# Nanobody variants against Immunity protein 7

The nanobody covered a surface of bacterial Immunity protein 7 made of tyrosine-rich strands and their surrounding loops, with a tryptophan and several acidic side chains on offer. All structures and binding outcomes here were computed, and none was checked by experiment.

Target sequence: MKHSWRITKYWQRTPEGYLGSPTEEWTDFSDVGKRVSIEDYLVVEDAYLDAIRRFCIGIGVESLRIQSLERRDSRGYHEGQSLDLYGIERVVRDVLRNVIWCKLVSDSAEVHFGYDYYMYVVSSVDAEAALAEADPLLNIEPFLSPYLPEMDE

Starting binder sequence: QVQLQESGGGLVQAGGSLRLSCTTSGFTFGIFAVSWFRQAPGEEREFVGEIRMATGRTRYADSVKGRFTISRDNAKNTFYLQMNSLKTEDTAVYYCARNREPHVTDDEEDYSPWGQGTQVTVSS

Modelled complex:
Amino acid sequence: MKHSWRITKYWQRTPEGYLGSPTEEWTDFSDVGKRVSIEDYLVVEDAYLDAIRRFCIGIGVESLRIQSLERRDSRGYHEGQSLDLYGIERVVRDVLRNVIWCKLVSDSAEVHFGYDYYMYVVSSVDAEAALAEADPLLNIEPFLSPYLPEMDE
Amino acid sequence: QVQLQESGGGLVQAGGSLRLSCTTSGFTFGIFAVSWFRQAPGEEREFVGEIRMATGRTRYADSVKGRFTISRDNAKNTFYLQMNSLKTEDTAVYYCARNREPHVTDDEEDYSPWGQGTQVTVSS
Repeated sequence: MKHSWRITKYWQRTPEGYLGSPTEEWTDFSDVGKRVSIEDYLVVEDAYLDAIRRFCIGIGVESLRIQSLERRDSRGYHEGQSLDLYGIERVVRDVLRNVIWCKLVSDSAEVHFGYDYYMYVVSSVDAEAALAEADPLLNIEPFLSPYLPEMDE
Repeated sequence: QVQLQESGGGLVQAGGSLRLSCTTSGFTFGIFAVSWFRQAPGEEREFVGEIRMATGRTRYADSVKGRFTISRDNAKNTFYLQMNSLKTEDTAVYYCARNREPHVTDDEEDYSPWGQGTQVTVSS
């Protein structure tokens, strides 16, 4: 796949070069109700879900499969399960809430989840136009996903 | 290539403290979190804790929570495991490892590379 983007809620770099805030930033679902209100969390969560929806629609992806499933609570998901757009949004929400972790994959597109609300989208076709319509709260940059099989170096 | 080397292990009496180091060498690309594991004789490796590179956020196994602290020194490319209030059941070989992918499980298959380990022995 030729195209890859990184999607985060962060706009500042740490001294080490990572996107993030080294101070008091909420970075995990366990921070909801503590470092961030549920209302403010939901604004950000909705932006992430909107970006995924725009990505899938914009490049013509109708389904993705669950790969490398890890879970605290399965909610009935299983490895290789094929998901339509509603299923994709439900899974992405569950990943963002630390209920499960997985990759979402197809022959033409992949979605990967890093630590700290780092998300990556990978595609065979250019998704720049679709991603340009995403909520400006999100920082979306061309960036090769480190979760592709060839990134062990 | 990323490489990891533990040091600082030794013999300590119960109730004592010890600080382990994990020195990284090679390149910083490809490191997203560093984790500590331990392995007592005849047992599987057990997750101890991790530190995330982007935020410095840490998490710990319940068995060490409140007693162990992970930190880093960016100038030295070194991560630390500070172990306080040590118990005899903390006796193990301690390893550091790079987390390859974020996940909600702590299976050792998800980590590469690993350090060679450093022995910690807690005597009564």

In the starting model, CDR2 met an acidic patch, where binder R52 formed salt bridges with target D28 and D116, and binder R57 with target D31. Binder A33, R52, N99 and P102 gathered around target Y115, while CDR3 extended across target W101 toward E70. Each mutant was built on and compared with the reference, meaning the best design up to that point.

## CDR3 at the tryptophan, CDR1 at the tyrosines

The E101→R mutant was predicted to be a far stronger binder than the starting design. The binder's glutamate, in CDR3, had rested against target W101 and Y147. Arginine kept the tryptophan contact, formed a salt bridge with target E70 and hydrogen-bonded through its backbone to target Y115, although binder H103 stopped packing against E70. A long, positive side chain probably suited a site where an aromatic ring lay near a carboxylate. This mutant became the reference.

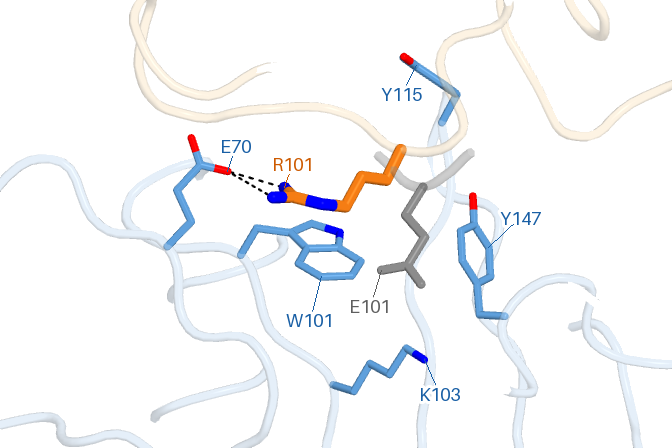
E101→R, with the old side chain in gray, the new one in orange and target residues including E70, W101 and Y115 in blue. In every panel, a dashed line is a polar contact in that particular model; the text counts only contacts that most of the models share.

In terms of predicted binding, I31→D/R100→K/E108→V was a step backward. In CDR1, I31 had leaned on target P146, whereas aspartate hydrogen-bonded to target Y120, Y147 and the Y115 backbone. In CDR3, lysine gave up R100's salt bridge to target D152 and its hydrogen bonds with P146 and Y147, and binder V104 lost its backbone bond to target E70. Position 108 had no lasting contact either way. The CDR3 losses may have outweighed the CDR1 gains, but the changes were not separated.

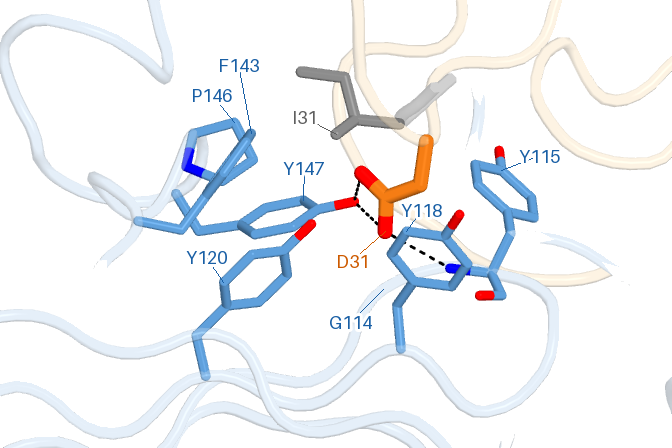
I31→D among target Y115, Y118, Y120, P146 and Y147.

The modelled grip of P102→T/H103→I/E108→R loosened sharply. In the reference, binder P102 nestled against target W101, G114 and Y115, H103 hydrogen-bonded to target E70, and E108 made no steady contact. The mutant could not be placed reliably, so its contacts were unknown. Losing proline's rigid ring between aromatic residues was one plausible cause.

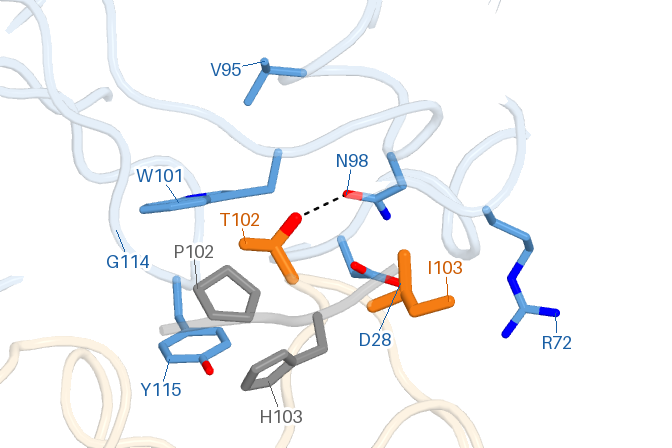
P102→T and H103→I near target N98, W101, G114 and Y115.

## CDR2 and its neighbours around the aromatic strands

The A54→V/P102→M/H103→R mutant was computed to be a much weaker binder than the reference. It replaced the CDR2 alanine lying against target Y118, along with the same CDR3 proline and histidine, and no trustworthy binding arrangement emerged. Methionine is hydrophobic but cannot restrain a backbone as proline does, which may have mattered, though either other change could have contributed.

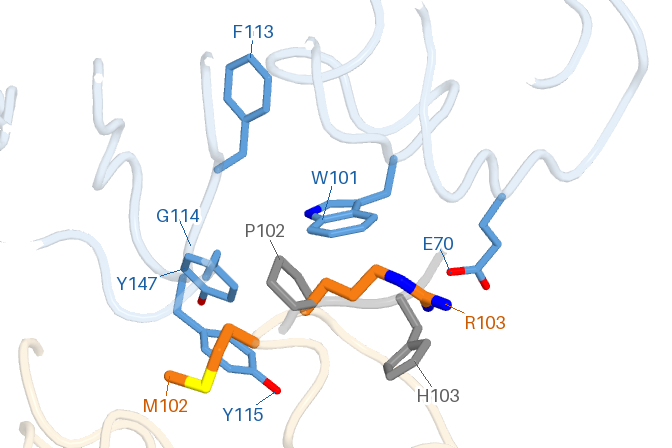
P102→M and H103→R, with the mutant laid onto the earlier design's pose, beside target E70, W101 and Y115.

For predicted binding, A54→P was neither a clear gain nor a clear loss. Proline kept alanine's contact with target Y118 and also touched target D116. The position apparently had room for the ring, but the added contact brought no evident benefit, and the change was not kept.

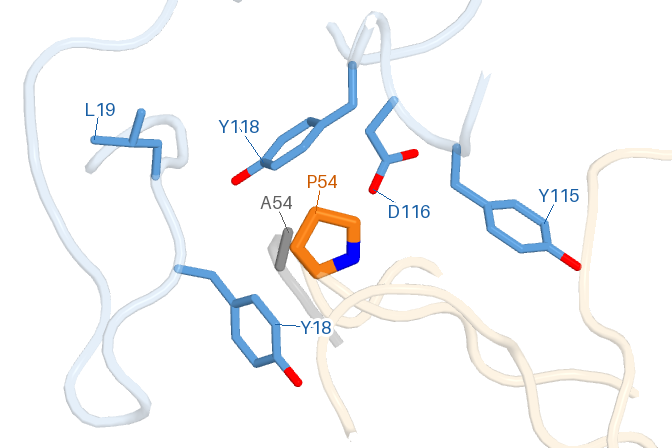
A54→P beside target Y18, D116 and Y118.

The predicted grip of G30→R/I31→E/A54→K tightened. Binder E31 retained isoleucine's contact with target P146, reached F143 and hydrogen-bonded to Y120. Binder K54 lay along target Y18 as well as Y118, while R30, like the glycine before it, only grazed Y18. Elsewhere, binder F32 and P102 gained contact with target Y147, though losses included the hydrogen bonds from binder T55 to target D116 and from binder V104 to target E70. A carboxylate suits a tyrosine hydroxyl, and lysine's long stem can cover aromatic rings, so either might have helped. All three changes entered the reference.

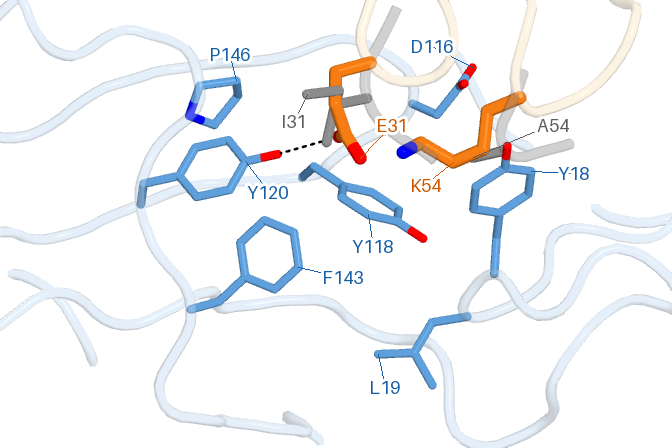
I31→E and A54→K with target Y18, Y118, Y120, F143 and P146.

## CDR3 and the acidic borders

The R57→K/N99→L/H103→F mutant was predicted to bind far more weakly than the new reference. Binder R57 had paired with target D31 and hydrogen-bonded to T27 and S30. Binder N99 had hydrogen-bonded to target Y115, and H103 to target E70 and the N98 backbone. The mutant's placement was too uncertain to read. Lysine offers fewer hydrogen-bonding directions than arginine, and leucine and phenylalanine side chains offer none, so lost polar contacts were a reasonable suspect.

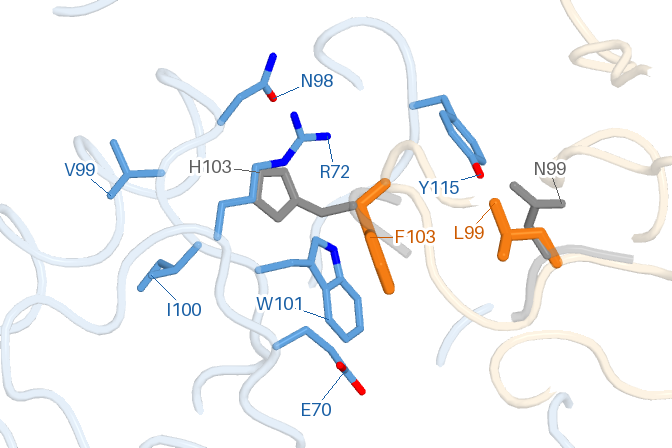
H103→F and N99→L near target E70, N98, W101 and Y115.

In computed binding, R57→I/R100→L/P102→S was a large step backward. Isoleucine could not supply R57's polar bonds, and serine removed the ring seated against target W101, G114, Y115 and Y147. Binder R100 had only brushed target Y147 and D152 in this reference. That made the other two changes likelier causes, although there was no dependable model of the complex to inspect.

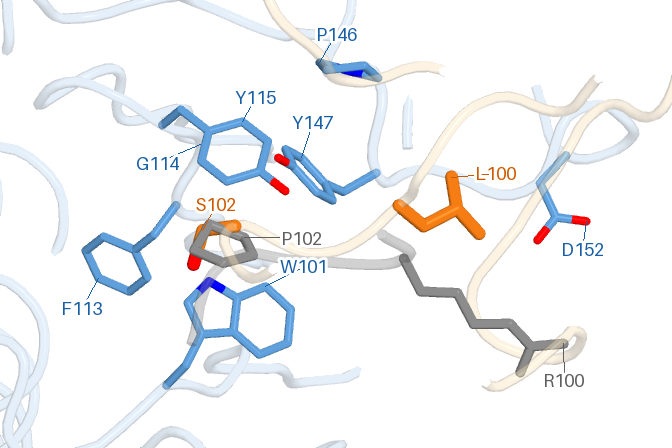
P102→S and R100→L with target W101, Y115, Y147 and D152.

With H103→F alone, the modelled grip neither tightened nor loosened appreciably. Phenylalanine gave up histidine's hydrogen bonds but spread across target E70, R71, R72, V99, I100 and W101, and binder T55 regained its hydrogen bond to target D116. The histidine's polar bonds therefore seemed replaceable, which pointed toward R57→K, N99→L or the combination in the earlier triple mutant. The reference stayed as it was.

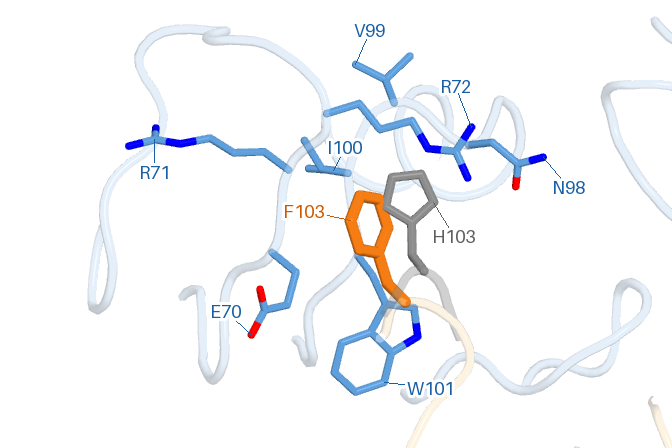
H103→F against target E70, R71, R72, V99, I100 and W101.

The R98→G mutant was a far weaker binder in the prediction. Binder R98, at the base of CDR3, had formed a salt bridge with target D152. Glycine made no lasting contact, and binder P102 lost touch with target Y147. Binder D110 also came near the like-charged target E70, while R100 gained a backbone hydrogen bond to target Y147. Besides removing a charge pair, glycine may have made the loop too flexible.

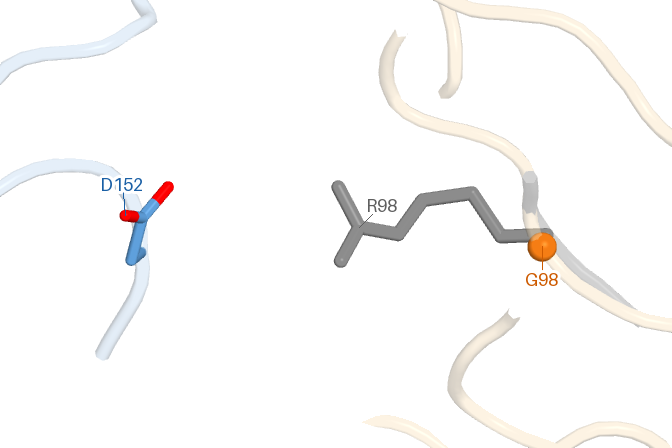
R98→G opposite target D152.

For expected binding, F32→K/R100→N/P102→S was a major setback. Binder F32 had rested on target P146 and Y147, P102 had also touched Y147, and R100 had made only glancing contact. The calculation did not settle on a credible complex. Putting polar groups in place of both rings probably matched this aromatic surface poorly, but no single change could be blamed.

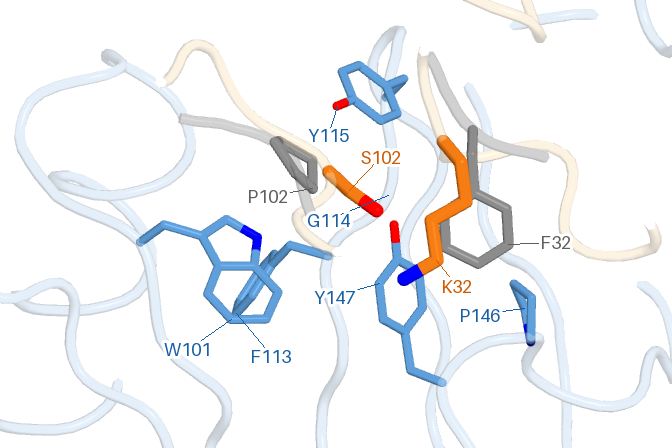
P102→S and F32→K, with the mutant laid onto the earlier design's pose, near target W101, Y115, P146 and Y147.

The predicted grip of R101→Q loosened greatly. In the reference, the binder's arginine lay against target E70 and W101, with its backbone bonded to Y115. Glutamine alone was enough to leave the binder without a reliable placement. Since glutamate had also fared much worse than arginine here, avoiding a negative charge seemed insufficient, and arginine's reach, positive charge or both probably mattered.

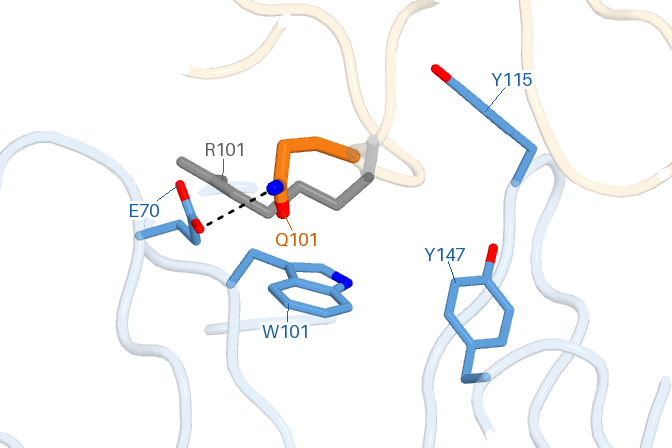
R101→Q beside target E70, W101, Y115 and Y147.

The R98→H/T105→V/E109→R mutant was modelled as a weaker binder than the reference. Histidine lost the salt bridge to target D152. Binder position 105 traded contact with target R72 for packing and a backbone hydrogen bond at E70, and position 109 lost a faint contact with target R71. New hydrogen bonds formed with target Y115 and Y147, but binder F32 came away from P146 and Y147. The result was consistent with the cost of replacing R98 alone, without isolating it.

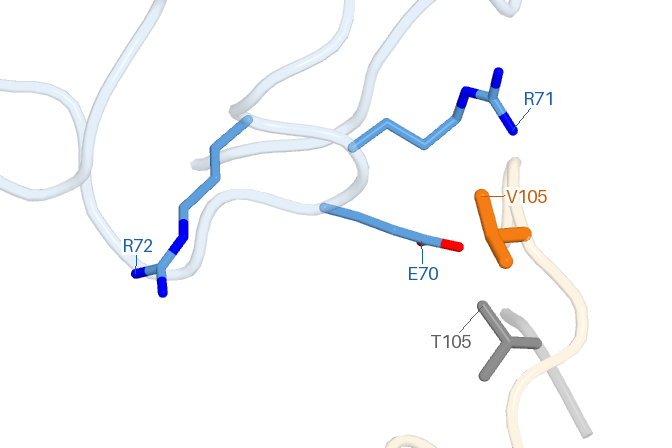
T105→V near target E70, R71 and R72.

## The rim around the tyrosine cluster

In terms of predicted binding, R30→E/E31→L/R100→L was a long step backward. Binder E30 gained a salt bridge to target R6 and settled against Y18 and Y118. Binder L31 touched target Y118, Y120 and P146 but lacked the Y120 hydrogen bond, while L100 gained a backbone bond to target Y147. Binder F32 lost its packing against target P146 and Y147, and P102 also left Y147. These losses may have mattered, but the contacts did not readily explain so large a drop.

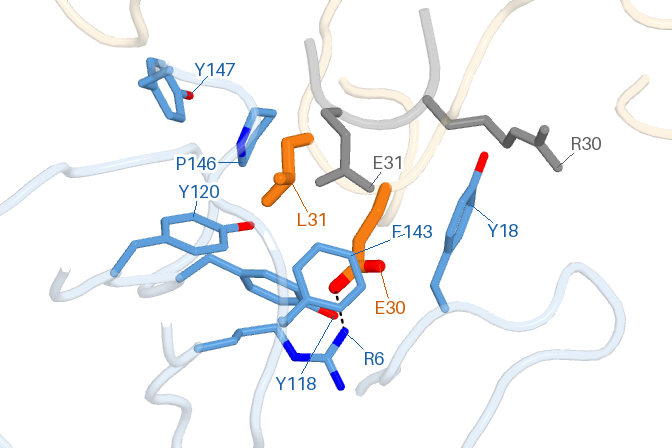
E31→L and R30→E with target R6, Y18, Y118, Y120 and P146.

The computed grip of K54→R/T55→S/H103→L tightened. Binder R54 left target Y18 but stayed against Y118, hydrogen-bonding to it and to the L19 backbone despite the nearby positive charge of target R6. Where binder T55 had simply touched target D116, serine bonded to it through both side chain and backbone, and also met T27. Binder L103 dropped histidine's hydrogen bonds and kept the hydrophobic contacts with target I100 and W101. The richer CDR2 bonding was a plausible, unisolated source of the gain. This mutant became the reference.

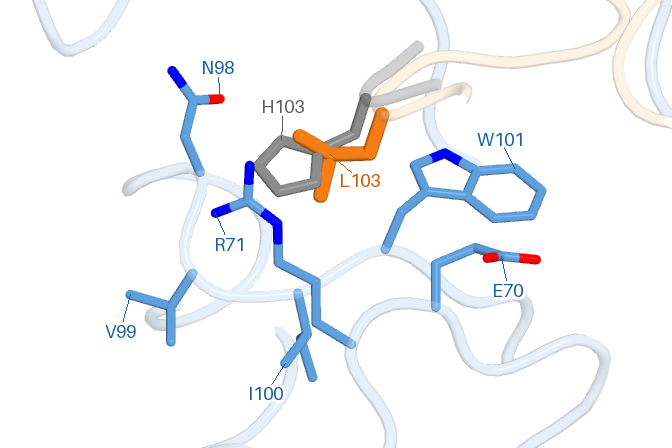
H103→L beside target E70, N98, I100 and W101.

The F32→S/R54→E/R101→N mutant was predicted to be a far weaker binder, and it sat differently on the target. Binder S32 only skimmed target Y115 and Y147, losing phenylalanine's packing. Binder N101 lost the salt bridge to target E70 and the contact with W101. Binder E54 stayed against target Y118 but hydrogen-bonded to Y147 instead, and E31 lost its bond to target Y120. The loss of R101 probably contributed, given R101→Q, although the shift blurred individual roles.

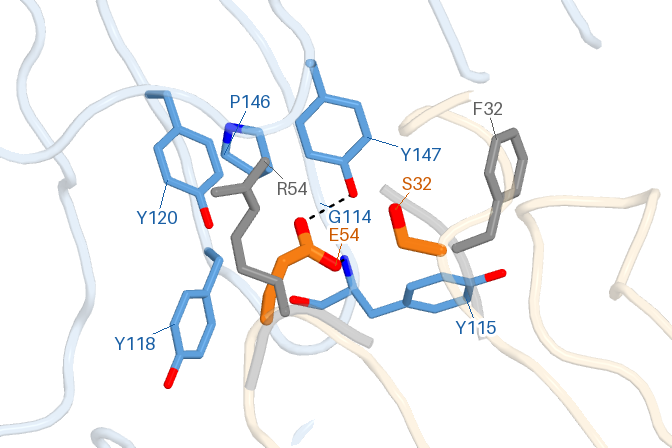
R54→E and F32→S, with the old binder laid onto the new pose, near target Y115, Y118, P146 and Y147.

## The whole interface

The best design carried G30→R/I31→E/A54→R/T55→S/E101→R/H103→L. Its interface was modelled with confidence, and it was predicted to bind far better than the starting design.

Final binder sequence: QVQLQESGGGLVQAGGSLRLSCTTSGFTFREFAVSWFRQAPGEEREFVGEIRMRSGRTRYADSVKGRFTISRDNAKNTFYLQMNSLKTEDTAVYYCARNRRPLVTDDEEDYSPWGQGTQVTVSS

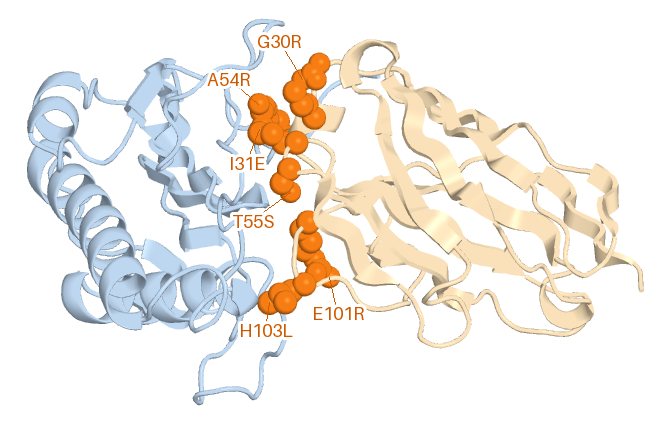
The final complex, with the target in pale blue, the binder in pale orange and side chains that differ from the start as orange spheres.

The predictions most clearly favored arginine at binder position 101, spanning target E70 and W101, and at position 98, although its salt bridge to target D152 was not among the final contacts. Evidence from combined changes also favored binder P102 and F32 against the aromatic surface, a hydrogen-bond acceptor such as E31 facing target Y120, and the donors R54 and S55 near target Y118 and D116. The best design kept binder R52 and R57 on the acidic patch and N99 on target Y115, though R52 was never varied. Binder position 103 accommodated histidine, phenylalanine or leucine against target I100 and W101.

The predictions disfavored shorter neutral or acidic residues at binder position 101, loss of R98, and every combination that replaced P102, F32 or R57. New contacts elsewhere did not make up for any of those changes.